# Designing a nanobody against the electron transfer subunit of dihydroorotate dehydrogenase B

The target is the electron transfer subunit of bacterial dihydroorotate dehydrogenase B (NAD(+)).

Target sequence: MTQYQTLAEVVKKEQIAADIFRLTLRAPEIAGCARPGQFVMVRAMAGIDPLLRRPFSIHQVSSEGNIQILFKRLGKGTTLLARLEAGEQLDLVGPLGNGFDLNGPGKVCLVGGGMGIAPLYFLAREFLRQSIPPRLTVMLGARTREELVTVANDFKDLGVNDLSLATDDGTLGHHGLVLDLMGRQMAREDQWSVYTCGPHPMMKAVAEMARQNEWLCSVSLETMMACGISACLGCAIPRAGLNGNYLHVCKDGPVFDAGEVAWL

Starting nanobody, numbered sequentially along the chain: QVQLVESGGGLVQPGGSLRLSCAASGFDFSELGNYWVRQAPGKGPEWLSHMSSDGNTNKYTDSVKGRFTISRDNAKNTLYLQMNSLKPDDTAVYYCVAAYPYLFHGAYWGQGTQVTVSS

Structure prediction before any mutation:
């Protein structure tokens, strides 16, 4: 697996909600080989601050050699990222990790919540860029309209025609959980290939629904890697089964089959 | 060496019948979930049918329910799709797929067999 270290120029920064930013970065070597579900690692900014060593899902790539990351401002590291301006540089390593497998035999469904929508946008784009794309069913959830509306419109602009939305406060789409949309729209008699990324409770519930219905289910655990520490033990998660084995998100993932993960 | 080889495609008139076969080598169909998928000209892949690894659960997409039947012969390690009451809209390349239950990675795909339904 080929990795590149690069000083990526900030091409553009967009604030798409109060605490949500999208950063476009010039990184042609990474853009040329990145796959949906892969991530980049921020290596350093000026001053060599270890709090900035964080994984970020690749949100999309462009033919001009740019990548995008989508993040929420939550702490010192992401606050520093949110302050970057066009023309400044960011030290990156990538693409990292194992991406999604687009060859599932069932009907394709993407289920995203919060910042877990980021890698699913890239995945949707890659499905739709196939010579003859499959029909996509996409379900997105967030707390509020503000957090969701811009990204939802981006999915529509890609050509996703079967898009359903949920907000916790009901300000956009279904008032409630994305899981409610799944329960109403995904017939048990159909076979689905499900791709999900989002908050741990959401992914656990999606995985359980897939298990009960014998659907294929792929999860991205990249949102659970928010520790910012590169140590192997820092990203260990329990493997399914009783033998005490672990999976390492940075080494074995971030994309896994849902059945490999012990959902505690 | 894992292989899936489809056969039995061809030209058939509307209302006719055709039986597709998929011979597996390198694994047993009874250990995996089994699928039929088709891709019509100018359209994306469409899931058609699934049989569970134990053979006790069969699922069909709405457009083929009542016309298509998935079945398996474990002694021959062969999956079948019986297609009755064929329509021009059934014209496609038909793929056999096998995957471990709940595991996305390692799905095995055949090369496909052409079915053409035309007067």
């Amino acid at each position: 697996m080929t990795q590149y270290q690069t000083l990526a120029e900030v091409v553009k920064k967009e604030q798409i909600a109060a605490d949500i930013f999208r950063l476009t970065l010039r990184a042609p070597e990474i853009a040329g080989c990145a796959r949906p579900g892969q991530f980049v690692m921020v290596r350093a900014m000026a001053g060599i601050d270890p709090l900035l060593r964080r994984p970020f899902s690749i949100h999309q790539v462009s033919s001009e050699g740019n990548i995008q990351i989508l993040f929420k401002r939550l702490g010192k590291g992401t606050t520093l990222l949110a302050r970057l301006e066009a023309g400044e540089q960011l030290d990156l390593v990538g693409p990292l990790g194992n991406g999604f497998d687009l060859n599932g035999p069932g009907k394709v469904c993407l289920v995203g919540g919060g910042m877990g929508i980021a890698p699913l946008y890239f995945l949707a784009r890659e499905f739709l860029r196939q010579s003859i794309p499959p029909r996509l069913t996409v379900m997105l959830g967030a707390r509020t309209r503000e957090e969701l509306v811009t990204v939802a419109n981006d999915f529509k602009d890609l050509g996703v025609n079967d898009l359903s939305l949920a907000t916790d406060d009901g300000t956009l789409g279904h008032h409630g959980l994305v899981l409610d949309l799944m329960g109403r729209q995904m017939a048990r008699e159909d076979q689905w290939s499900v791709y999900t990324c989002g908050p741990h409770p959401m992914m656990k519930a999606v995985a359980e629904m897939a298990r009960q219905n014998e659907w294929l289910c792929s999860v991205s655990l990249e949102t659970m890697m928010a520790c910012g520490i590169s140590a192997c033990l820092g990203c260990a998660i329990p493997r399914a089964g009783l033998n005490g084995n672990y999976l390492h998100v940075c080494k074995d993932g971030p994309v896994f089959d849902a059945g490999e993960v012990a959902w505690l | 060496q894992v292989q899936l080889v489809e056969s039995g495609g061809g030209l058939v008139q509307p209302g006719g019948s055709l039986r597709l076969s998929c011979a597996a080598s390198g694994f047993d169909f009874s250990e995996l979930g089994n699928y039929w998928v088709r891709q019509a000209p100018g359209k994306g892949p469409e899931w058609l049918s699934h049989m569970s690894s134990d053979g006790n659960t069969n699922k069909y997409t709405d457009s083929v329910k009542g016309r298509f039947t998935i079945s398996r012969d474990n002694a021959k390690n062969t999956l079948y799709l019986q297609m009755n009451s064929l329509k021009p809209d059934d014209t496609a390349v038909y793929y056999c797929v096998a995957a471990y239950p709940y595991l996305f990675h390692g799905a095995y795909w055949g090369q496909g067999t052409q079915v053409t339904v035309s007067s």

Every structure and change in binding here is a computer prediction, presumably a sensible estimate but never a measurement.

1. Problem: What do Y102D and L103I, both in the binder's CDR3, do to the starting design? Solution: Computed binding drops sharply, so the starting design remains the incumbent. Y102 lies against target R211 and E214 and hydrogen-bonds to the R211 backbone, while L103 rests on target D257. The variant cannot be placed reliably. Trading an aromatic ring for a negative charge near E214 is a plausible cause, but neither replacement is tested alone.

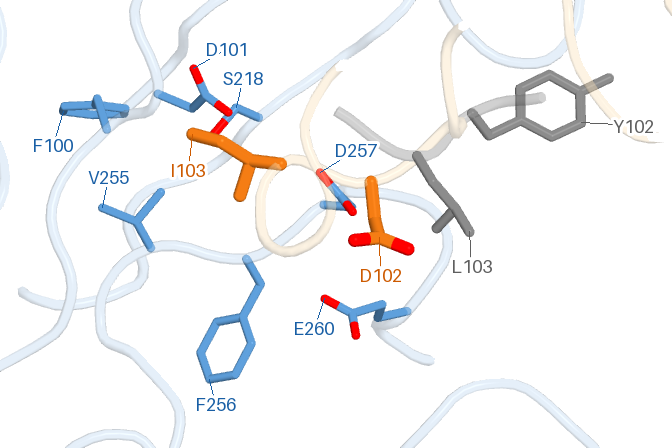
Y102D and L103I on the incumbent's pose, with old side chains gray, new ones orange and target residues, including S218, D257 and E260, blue. Here and below, any dashes link polar atoms that lie close in one sampled model; the text counts only contacts that most of the models share.

2. Problem: How does the CDR3 replacement F104L fare? Solution: It lowers computed binding and is dropped. F104 sits among target G104, S193, Y195, L216, C217 and S218, and its backbone hydrogen-bonds to target D257. The smaller leucine may fill this site less well in the present loop, though its contacts are uncertain.

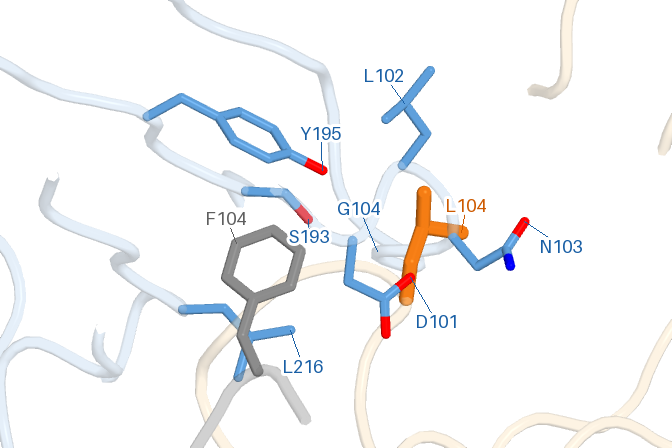
F104L on the incumbent's pose, with target G104, S193, Y195 and L216.

3. Problem: What follows from H50L in CDR2 with H105D in CDR3? Solution: Computed binding goes far down, and the incumbent stays. H50 touches and hydrogen-bonds to target Q191, and the H105 backbone bonds to target D257. No dependable complex emerges for the variant. Leucine cannot make histidine's side-chain hydrogen bond and aspartate may repel D257, so either could be responsible.

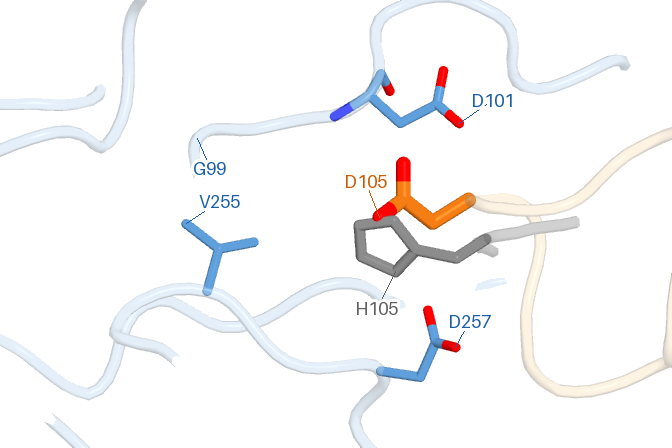
H105D on the incumbent's pose, with target D101, V255 and D257.

4. Problem: What does L103S do alone? Solution: Computed binding goes down, and leucine is retained. Serine offers less surface to lay against target D257, which may explain the loss, but the variant's position is too uncertain to tell.

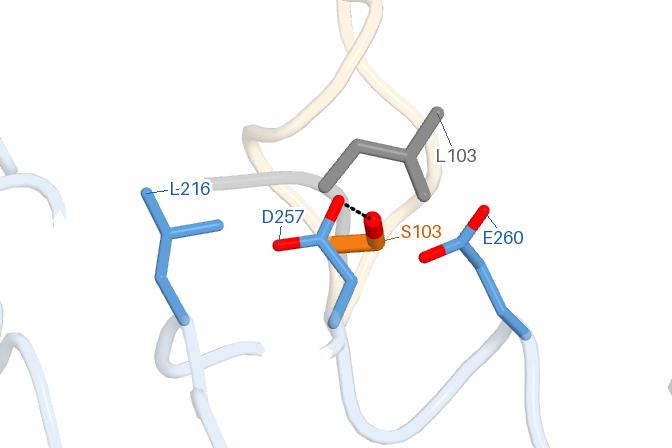
L103S with target L216, D257 and E260.

5. Problem: What is the effect of G33F in CDR1? Solution: Computed binding falls steeply, so the incumbent stands. G33 has no consistent contact with the target, and the variant has no trustworthy pose. A bulky ring might crowd the interface or reshape the loop in this design, but the contacts do not settle it.

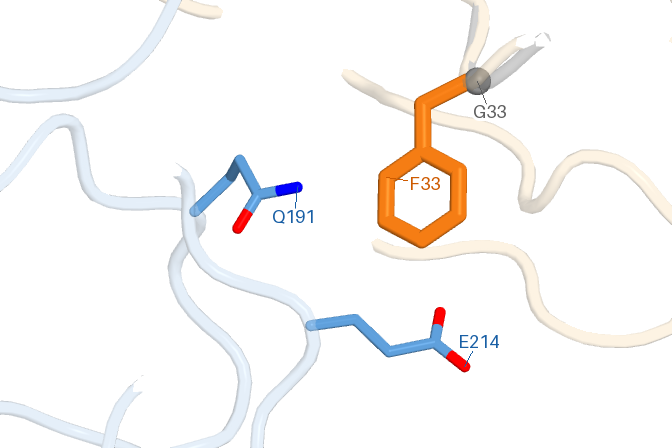
G33F on the incumbent's pose, with target Q191 and E214.

6. Problem: How does the design respond to Y35D in CDR1? Solution: With a large fall in computed binding, and Y35 stays. Its ring lies against target P105 and Q191. The variant's contacts are unresolved, but a short, charged aspartate is probably a poor cover for a nonpolar proline.

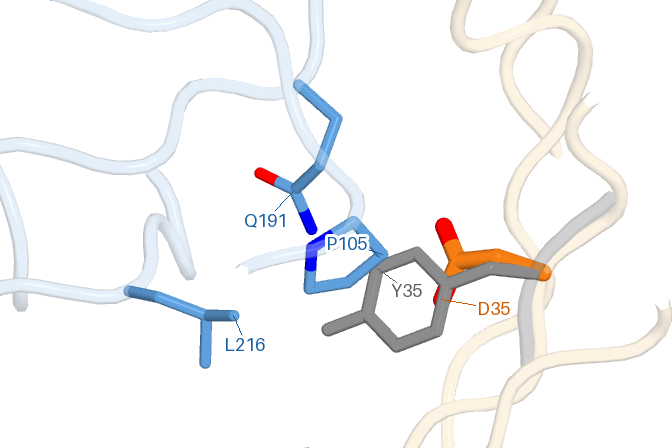
Y35D on the incumbent's pose, with target P105, Q191 and L216.

7. Problem: What happens when S52T in CDR2 accompanies H105A? Solution: Computed binding holds about level, and the incumbent is kept. The nanobody shifts. T52 presses on target E214, which S52 only grazes, and binder H50 and S53 also engage it. However, A105 lacks the backbone bond to target D257, binder Y35 and V37 leave target P105, and Y35 leaves target Q191 too. Gains and losses appear to cancel.

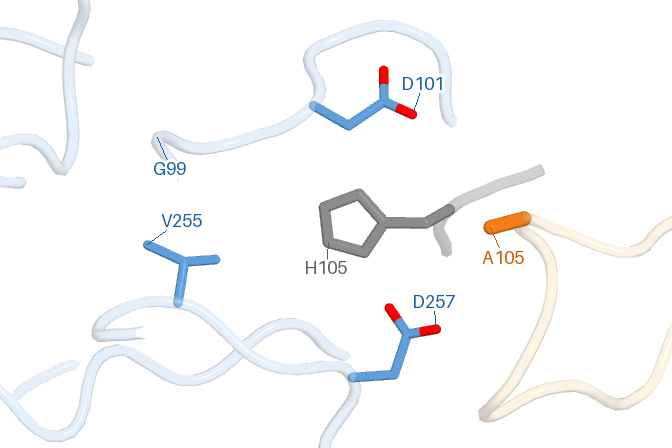
H105A with target D101, V255 and D257.

8. Problem: What comes of Y100F in CDR3? Solution: Computed binding goes down sharply, and the variant is discarded. Y100 only brushes target L216, yet without its hydroxyl the nanobody has no reliable placement. The contacts do not explain this.

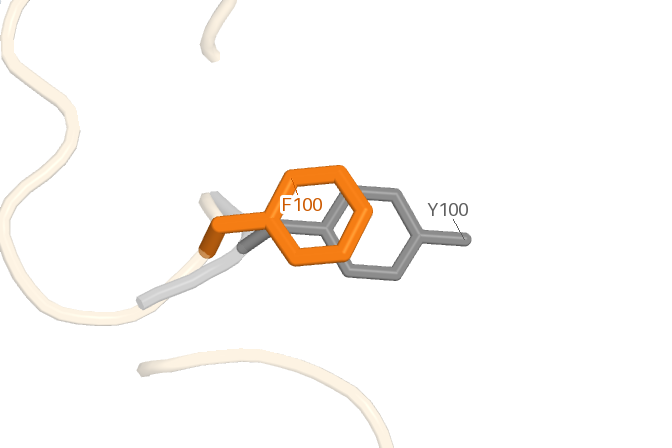
Y100F on the incumbent's pose, with no target residue near enough to draw.

9. Problem: What does H105R do? Solution: Computed binding rises greatly, and this variant becomes the incumbent. R105 keeps the backbone hydrogen bond to target D257, now also lies against that residue, and forms a salt bridge with target E260. A long, positive side chain seems to suit this acidic patch, outweighing the lost bond between binder Y102 and the target R211 backbone.

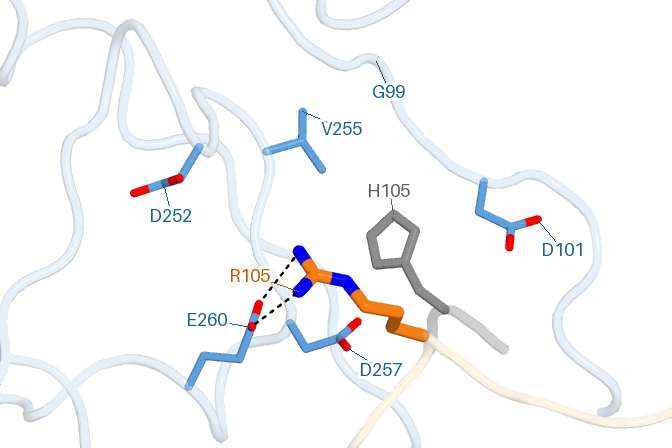
H105R with target D101, D252, V255, D257 and E260.

10. Problem: With R105 in place, how does F29L in CDR1 fare? Solution: Computed binding declines, so F29 stays. Neither side chain touches the target consistently, but binder A99 loses contact with target L216. The effect may be indirect, with phenylalanine supporting the shape of the binding loops.

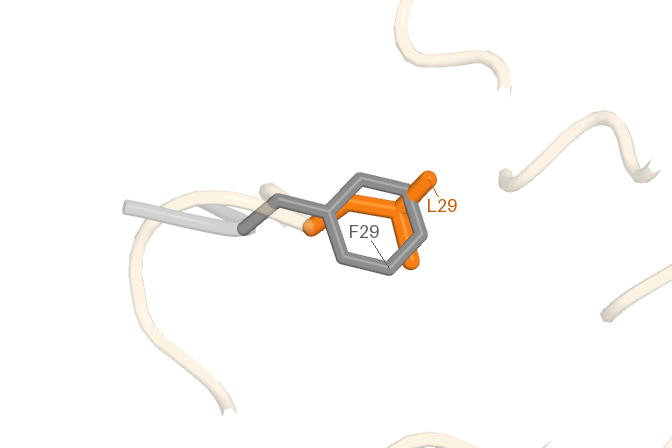
F29L, with no target residue near enough to draw.

11. Problem: What do L103S and F104L do together on this incumbent? Solution: Computed binding goes up, and both are carried forward. L103 rests on target D257 and G259, whereas S103 hydrogen-bonds to D257. L104 keeps the phenylalanine's contacts except target G104. Binder Y102 gains a backbone-to-backbone bond with target C217, while binder K59 loses its bond to target Q191 and binder A99 leaves target L216. Each replacement alone lowers computed binding in the starting design, so their benefit may depend on each other, on R105, or on both.

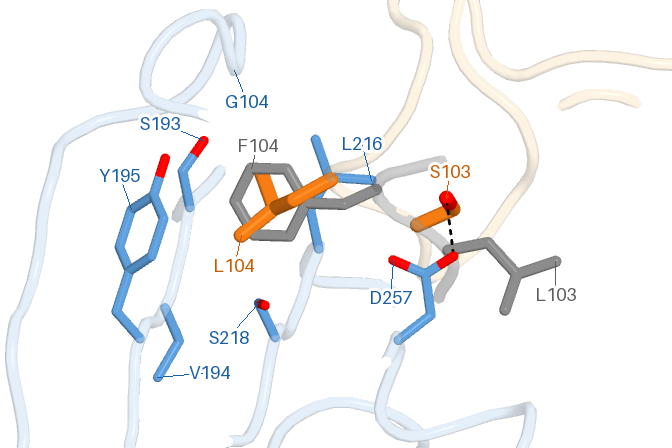
L103S and F104L with target S193, Y195, L216, S218 and D257.

12. Problem: What results from K59V in CDR2 with G106T in CDR3? Solution: Computed binding plunges, and neither is kept. K59 hydrogen-bonds to the backbones of target R188, D190 and N213 and lies along target E189, while binder G106 just skims target D101. The variant's pose is unclear. Valine lacks lysine's reach and amino group, though threonine could also strain CDR3.

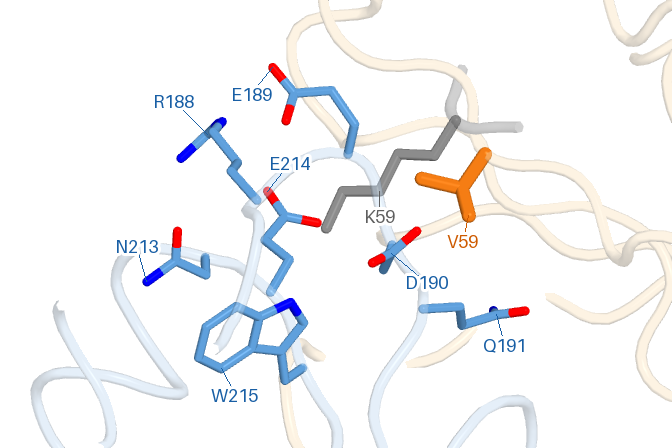
K59V with target R188, E189, D190 and N213.

13. Problem: How does G33F fare now, paired with N58I in CDR2? Solution: The pair raises computed binding and joins the incumbent. Where glycine has no lasting contact, F33 lies against target E214 and L216. Binder H50 gains a hydrogen bond to target E214 and binder K59 settles against target Q191, while binder W47 leaves target G106. Position 58 makes no steady contact before or after, which points toward F33 without isolating it. The contrast with variant 5 may reflect N58I or the remodelled CDR3.

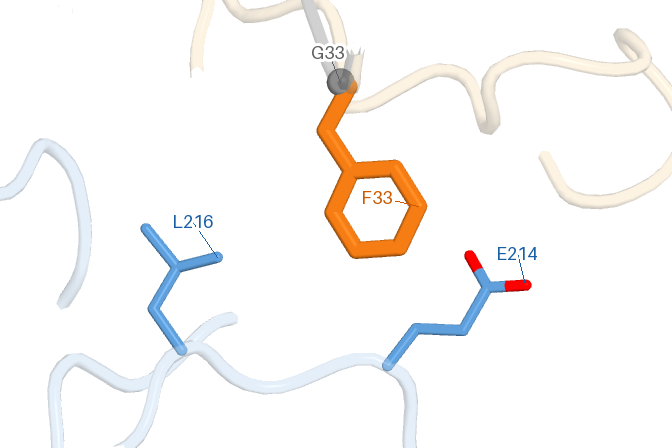
G33F with target E214 and L216.

14. Problem: What is the effect of K59Q? Solution: Computed binding goes far down, and lysine remains. K59 bonds to target Q191 as well as the R188, D190 and N213 backbones, whereas the variant yields no credible arrangement. Glutamine can donate hydrogen bonds but is shorter and neutral, suggesting that reach, positive charge or both matter here.

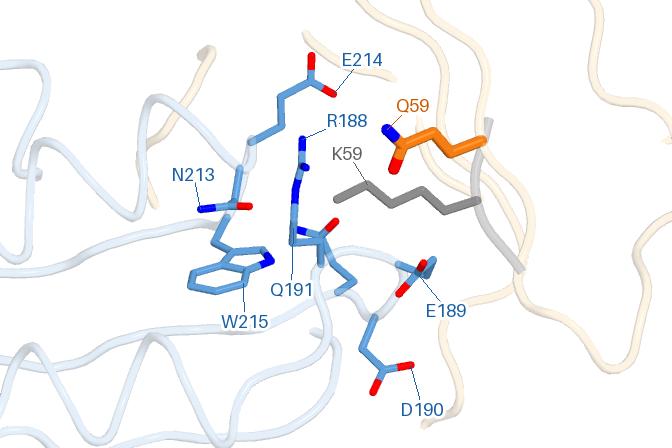
K59Q with target R188, D190, Q191 and N213.

15. Problem: What happens with S103D and L104F? Solution: Computed binding falls heavily, leaving the incumbent unchanged. S103 hydrogen-bonds to target D257, and L104 occupies the site by target Y195 and L216. The new contacts cannot be assigned. Since earlier designs accommodate F104, repulsion between D103 and target D257 is the likelier cause, although the replacements are not separated.

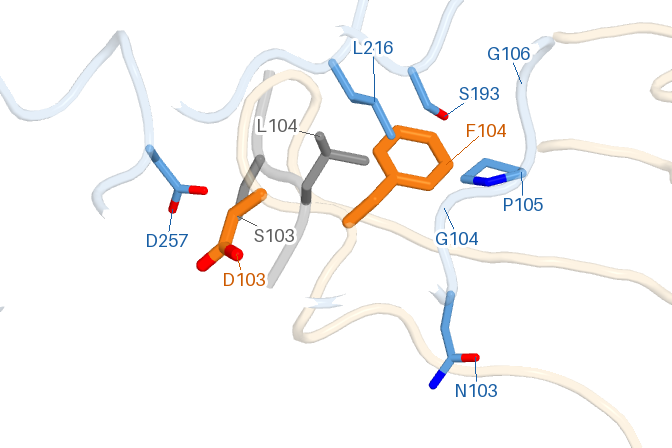
S103D and L104F on the incumbent's pose, with target S193, L216 and D257.

The best design overall is variant 13, which carries G33F, N58I, L103S, F104L and H105R. Its computed binding is far above that of the start, and its interface is predicted with confidence.

Final sequence: QVQLVESGGGLVQPGGSLRLSCAASGFDFSELFNYWVRQAPGKGPEWLSHMSSDGNTIKYTDSVKGRFTISRDNAKNTLYLQMNSLKPDDTAVYYCVAAYPYSLRGAYWGQGTQVTVSS

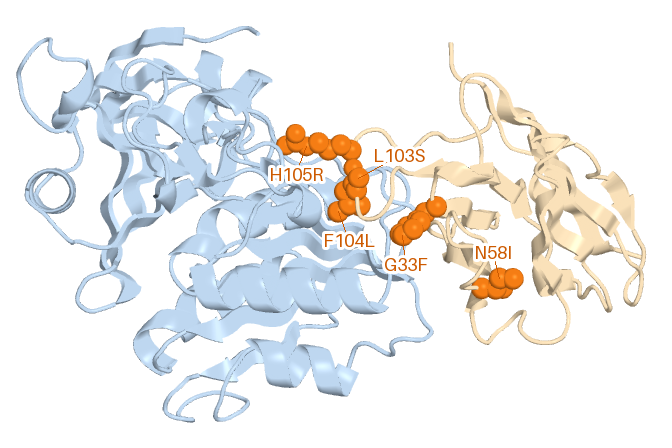
The final complex, with the target pale blue, the binder pale orange and side chains that differ from the start as orange spheres.

The predictions favor a CDR3 that complements the acidic surface around target D257. Arginine at binder position 105 gives the clearest gain. It first reaches target E260, though in the final complex it rests on D257 and bonds to the target V255 backbone. Alongside it, the favored pair is a small hydrogen-bonding serine at 103 and a hydrophobic leucine at 104, the latter against target Y195 and L216. Binder Y102 supplies a ring against target R211 and E214.

Elsewhere, the predictions favor a long, positive lysine at binder position 59 for the target backbone around R188 and D190. The best design also has polar H50 bonding to target Q191 and E214, aromatic F33 on target E214 and L216, and W47 on target K107, D190 and Q191. Binder Y35, V37, V97 and W109 give target P105 a largely nonpolar cover.

The predictions argue against aspartate at binder position 35 and, less certainly, at 102, 103 and 105, where it is tried only in pairs. They also disfavor shortening K59, and trimming F29 or Y100 despite their scant contact with the target. The preferences at 33, 103 and 104 depend on the surrounding sequence, so a replacement that lowers computed binding in one design can deserve another try in the next.